User: The target is a calcium-binding protein from an unclassified Nostoc, possibly just one domain of it, and the starting design is an 86-residue minibinder.

Target: MAFIFGGTSADNLSGTSANDTIVGWAVDGNANSTSGNDTLNGAVGNDSLAGGTLNDSLIGGDGDDTLDGGTGNDTLIGSAGIDIFKGSQGNDSINGGDGIDSADYSQLNQTITLSGVGTIQKAGGLGQDTLFKVEKIIANANVANNTIDASQSLFGWGIYHC

Starting design: EKSMVYKFVDNKGNIAKIKVKLDGDDIKAKYKFKKAGDDDDEELSVDDFKKKLEKMGAKNVEVTVDKKKKEVKVKLTGNLTLIREN

The two are predicted to dock like this:
Amino acid sequence: MAFIFGGTSADNLSGTSANDTIVGWAVDGNANSTSGNDTLNGAVGNDSLAGGTLNDSLIGGDGDDTLDGGTGNDTLIGSAGIDIFKGSQGNDSINGGDGIDSADYSQLNQTITLSGVGTIQKAGGLGQDTLFKVEKIIANANVANNTIDASQSLFGWGIYHC
Amino acid sequence: EKSMVYKFVDNKGNIAKIKVKLDGDDIKAKYKFKKAGDDDDEELSVDDFKKKLEKMGAKNVEVTVDKKKKEVKVKLTGNLTLIREN
Repeated sequence: MAFIFGGTSADNLSGTSANDTIVGWAVDGNANSTSGNDTLNGAVGNDSLAGGTLNDSLIGGDGDDTLDGGTGNDTLIGSAGIDIFKGSQGNDSINGGDGIDSADYSQLNQTITLSGVGTIQKAGGLGQDTLFKVEKIIANANVANNTIDASQSLFGWGIYHC
Repeated sequence: EKSMVYKFVDNKGNIAKIKVKLDGDDIKAKYKFKKAGDDDDEELSVDDFKKKLEKMGAKNVEVTVDKKKKEVKVKLTGNLTLIREN
């Protein structure tokens, strides 16, 4: 298991074939520290990736990975395996890839609305996520009005009159 | 035919689900419940679906089905995990 730190500017970080932890911020920082637009790749193994601030690109790789984009507009790709994506602030693009993947919004204190096949609107100005190949969505159970809006899940729009 | 299933699962493993499909031009919803450990689903009315969700820990459950506007919405407060099937 490796623990890999970035810095205060944009970093390109890669894991090993072991179960790694990769964070975009410096060793004496935290998830809120200045970390730059980072690229994190877990490679092989069951990895934990956290981007930090700003717009990050996270790739889980093979194995069962946990990806936390942090704040900013992040791109998260699970690839193969059973992957977990932690919901966060920003407009995030999430691709689960192969396997049964989860988007976990239970850490937010805000209402979510699932619209159509993969749009998550987060209340409180937290933004909107686009989900592709994500099977499970976990809401915060203590937040009111979490919504499934299935209205558009089966249709293109159109008017047909005979 | 296109359909979509949304499952609500509580911490005991009970499953309430809503299946949304087209029947001709109309959008339709069906509601089912599976008690944890059981093999079979029980088909429900919309009112019984709401009651099951409430028994599973949900609050303020609202289900909207408007065939003409093609609207199907489930809104709630609760400790439930949503599972979407394609």

How does the design sit on the target?

Model: Its fifth strand pairs with the target backbone: binder V72, V74 and L76 hydrogen-bond to target A150, I148, N146 and N145. Binder L82 and R84 add backbone bonds to target I137 and E135. Binder Y6 and F8 rest against target I148, and binder L22 against target L154 and F155. Every structure and binding effect here is computed, not measured. All target residues discussed are numbered above 100, so lower numbers belong to the binder.

User: What does the mutation V72M do?

Model: V72, in the fifth strand, lies against A150 and hydrogen-bonds through its backbone to A150 and S151. With methionine, the modelled interface is about as good as before. M72 adds a bond to the backbone of S151, to no evident benefit, and the starting design remains the running best.

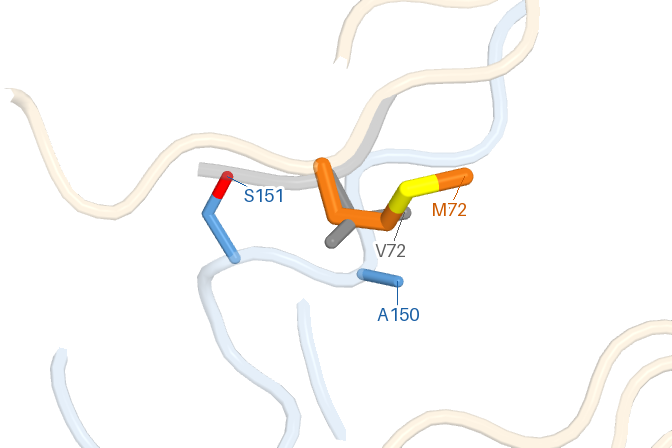
V72M beside target A150 and S151, with the old side chain gray, the new one orange and target residues blue. Throughout, dashed lines are the polar contacts of just the one model drawn; the text follows the consensus of the predictions, so the two can differ.

User: And R84I?

Model: R84, in a loop, touches V117 and pairs with the E135 backbone. The mutation is computed to be favorable, making this candidate the running best. I84 keeps both contacts and adds L114 and I137, while binder M4 gains G116 and A150. A branched hydrocarbon probably suits this nonpolar patch better than a charged side chain.

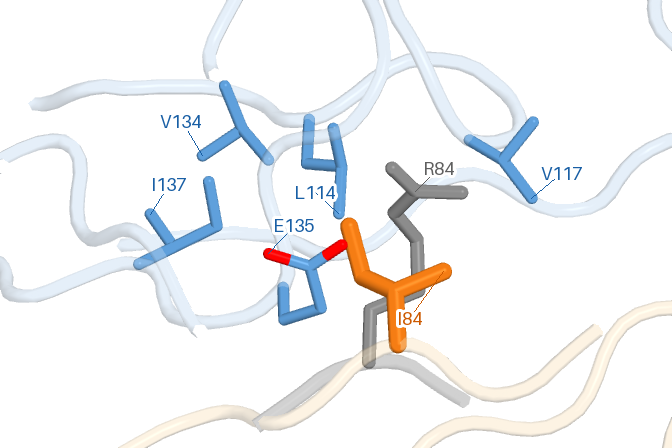
R84I among target L114, V117, V134, E135 and I137.

User: How does K75L fare?

Model: K75, in the fifth strand, only grazes N145, N146 and T147. The modelled interface deteriorates, so lysine stays. L75 settles against N145 and T147, but binder K2 loses F155, and M4 loses G116 and A150. Leucine may gain little from covering such polar neighbors.

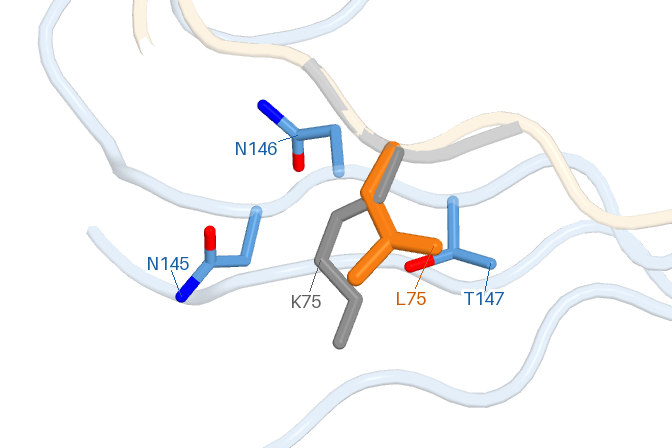
K75L near target N145, N146 and T147.

User: What about E1L together with I27S?

Model: E1, at the chain's start, has no lasting target contact, while I27, in the third strand, lies against S151 and Q152. The pair is computed to be unfavorable and is dropped. Neither new residue holds a contact, and K2 and M4 lose the same partners as with K75L. Lost isoleucine packing is a plausible cause, though the two mutations are not separated.

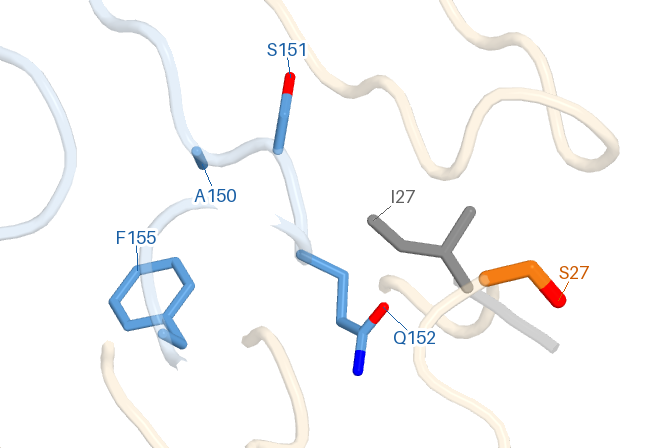
I27S with target A150, S151, Q152 and F155.

User: What happens with K73R and L82W?

Model: K73, in the fifth strand, touches D149. L82, in the sixth, bonds to the I137 backbone and leans on I137 and I148. The modelled interface improves, and both mutations join R84I in the running best. R73 reaches T147 and forms a salt bridge with D149. W82 retains leucine's contacts and extends to I112, L114, N146 and T147. Charge pairing and a broad ring filling a largely hydrophobic site could both help, but this candidate cannot apportion the credit.

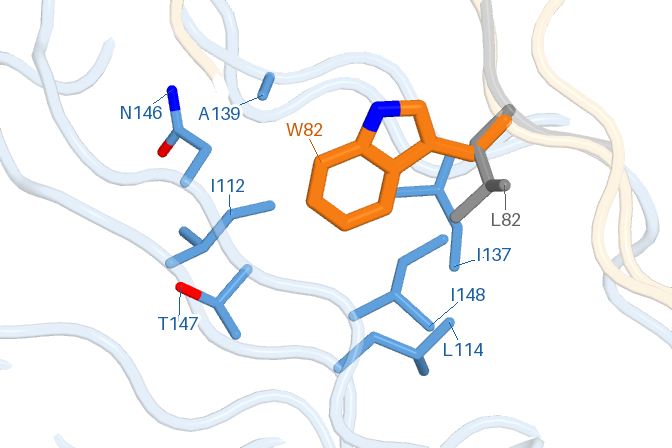
L82W amid target residues including I112, L114, I137 and I148.

User: And V74M with G78N?

Model: Both original residues make backbone bonds, V74 from the fifth strand to I148 and G78 from a loop to A141. The computed effect is roughly neutral, leaving the running best unchanged. M74 keeps its bond, whereas N78 loses its own and merely brushes N140 and A141. New contacts elsewhere, such as M4 with L154, may compensate.

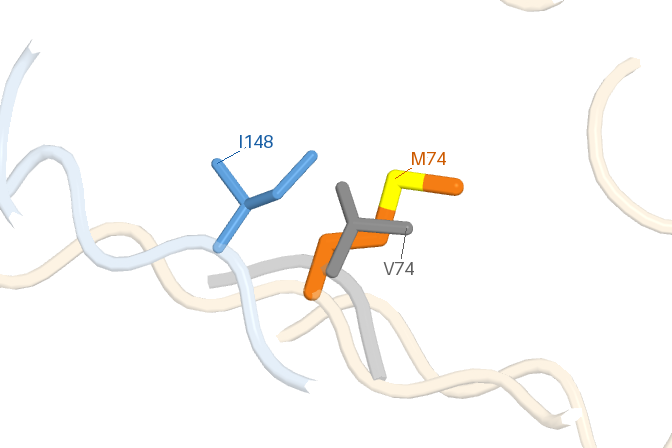
V74M next to target I148.

User: What does W82L do?

Model: W82 spans I112, L114, I137 and N146 through I148. Restoring leucine is computed to be strongly unfavorable, so tryptophan stays. The candidate cannot be placed reliably on the target. Because R73 is still present, this suggests that the large ring matters greatly, although the contacts do not explain why leucine sufficed for a pose alongside K73.

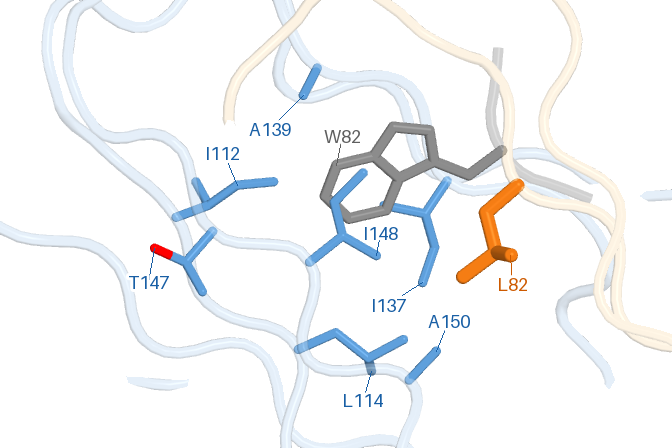
W82L with target residues including I112, L114, I137 and I148.

User: How about R73L plus V74K?

Model: R73 touches T147 and pairs with the charge of D149, and V74 bonds to the I148 backbone. Here the modelled interface deteriorates sharply, and neither mutation is kept. No dependable binding arrangement emerges. Leucine cannot form the salt bridge, and lysine may bring a charge into nonpolar surroundings near I148; either or both could be responsible.

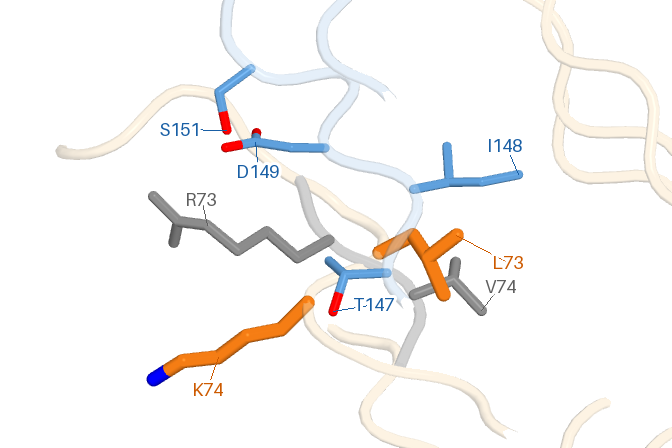
R73L and V74K laid onto the earlier design's pose, beside target T147, I148, D149 and S151.

User: What comes of E71L?

Model: E71, in the fifth strand, makes only glancing contact with S151. The prediction is essentially unchanged, and glutamate is retained. L71 is just as marginal, so this side chain probably contributes little to the interface.

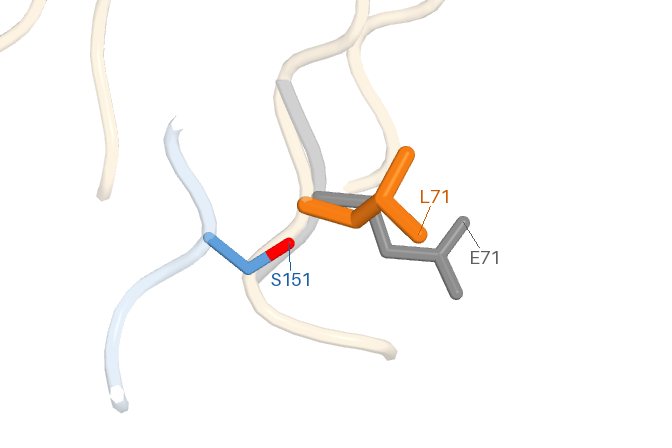
E71L near target S151.

User: And W82H?

Model: W82 covers the patch around I112, L114, I137 and I148, with its backbone bonded to I137. Histidine is computed to be highly unfavorable, and the running best stands. There is no trustworthy pose to inspect. Taken with W82L, this suggests that neither a smaller, more polar ring nor a smaller hydrocarbon replaces tryptophan's broad nonpolar surface.

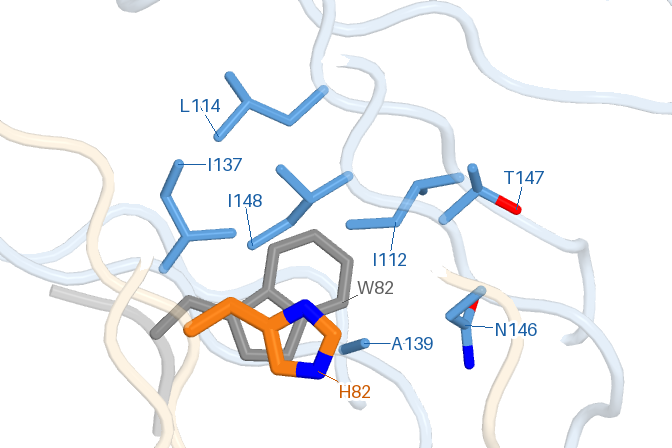
W82H laid onto the earlier design's pose, with target residues including I112, L114, I137 and I148.

User: What about V72L?

Model: In the running best, V72 touches A150 and makes backbone bonds with A150 and S151. The modelled interface deteriorates with leucine, so valine remains. L72 holds on to A150 but loses the bonds to S151. Since methionine was tolerated earlier, size alone is an unlikely cause; leucine's branching may nudge the strand out of position.

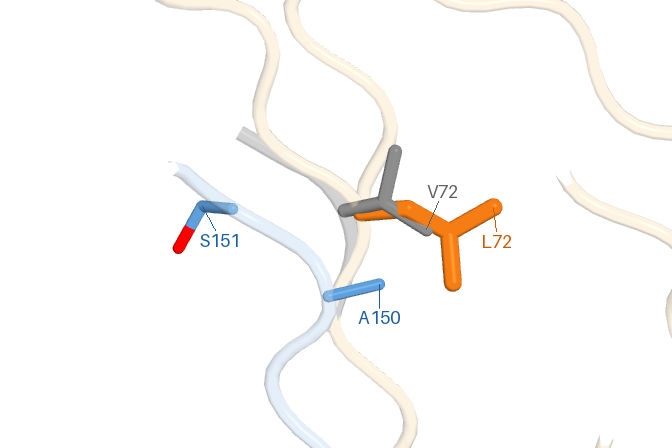
V72L beside target A150 and S151.

User: How do R73K and L76M fare together?

Model: R73 contacts T147 and bridges to D149, while L76, also in the fifth strand, bonds to the N146 backbone. This candidate is computed to be about level with the running best and is not adopted. K73 touches D149 without the salt bridge, and M76 adds a backbone bond to N145. Either the bridge matters little or the methionine offsets its loss.

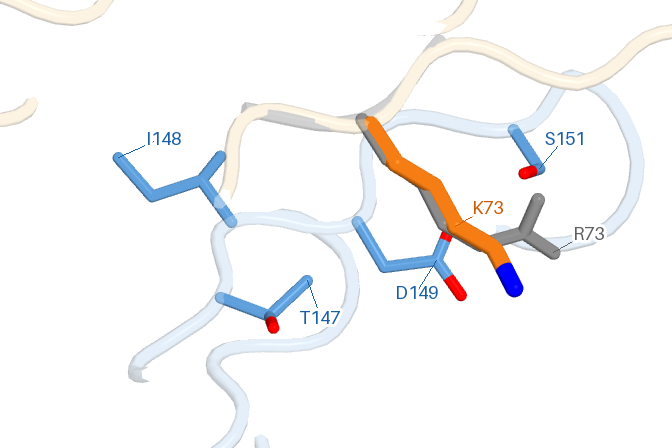
R73K with target T147, I148, D149 and S151.

User: What does E85K do?

Model: E85, in the loop at the binder's end, has no persistent target contact. The modelled interface improves greatly, and E85K enters the running best. K85 itself only skims V117, but binder M4, V20 and V72 all gain contact with L154, while V20 loses A150 and I84 loses L114. Reversing the charge may suit this acidic target, including E135 beside binder I84, though lysine's own contacts do not explain so large a gain.

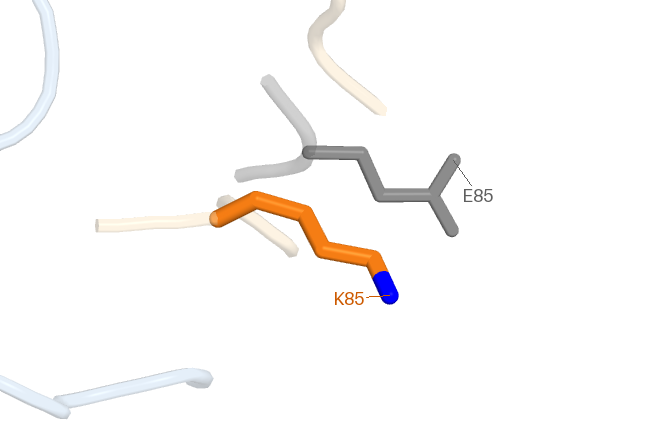
E85K, with no target residue close enough to be drawn.

User: And G78V?

Model: G78 bonds from its loop to the A141 backbone. Valine is computed to be very unfavorable, so glycine stays. V78 loses that bond and only lightly meets A139, N140 and A141. Asparagine also lost it, yet was tolerated alongside V74M. The loop may therefore need a backbone shape that glycine and asparagine adopt readily and beta-branched valine resists.

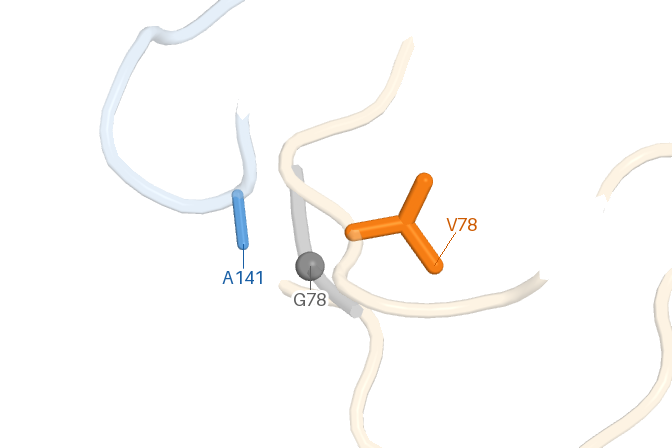
G78V near target A141.

User: What about K70L with G78W?

Model: K70, in the fifth strand, rests against F155, and G78 has its backbone bond to A141. The modelled interface deteriorates severely, and both mutations are discarded. The prediction finds no reliable placement. Given G78V, tryptophan in that loop is a reasonable suspect, but K70L may also contribute.

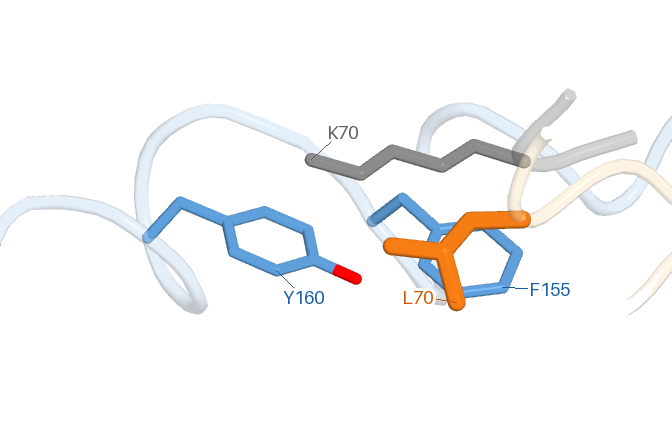
K70L laid onto the earlier design's pose, near target F155 and Y160.

User: Which design is best overall?

Model: The one carrying K73R, L82W, R84I and E85K. It is computed to be far more favorable than the start, with a confidently predicted interface.

Final design: EKSMVYKFVDNKGNIAKIKVKLDGDDIKAKYKFKKAGDDDDEELSVDDFKKKLEKMGAKNVEVTVDKKKKEVRVKLTGNLTWIIKN

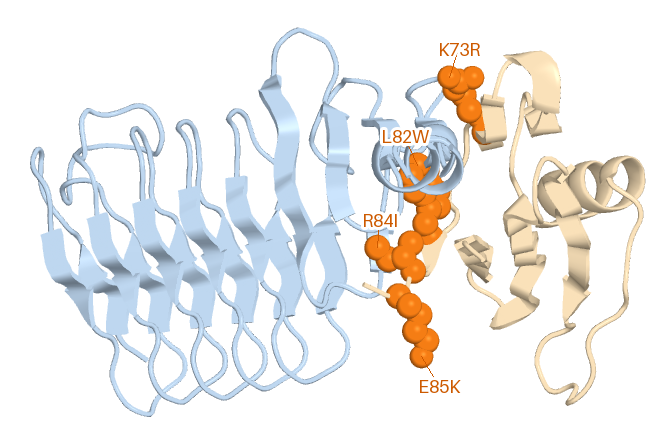
The whole final complex, with the target pale blue, the binder pale orange and side chains that differ from the start as orange spheres.

User: What does this target want from a binder?

Model: The predictions favor backbone pairing along two stretches: binder positions 72, 74, 76 and 78 with target A150, I148, N146 and A141, and positions 82 and 84 with I137 and E135. Nonpolar packing surrounds that framework. Tryptophan is preferred at 82, against I112, L114, I137 and I148, and isoleucine over arginine at 84, by V117. Binder Y6 and F8 also cover I148, while M4, V20, L22 and I27 gather around the helix bearing L154 and F155.

They also favor lysine over glutamate at 85, despite its scant contact, and keeping valine at 72 and glycine at 78. Arginine at 73 pairs with D149, although its separate benefit is uncertain.

The predictions argue against leucine or histidine at 82, valine at 78, and leucine at 72 or 75. E1L with I27S, R73L with V74K, and K70L with G78W are disfavored as pairs, with each mutation's share unresolved.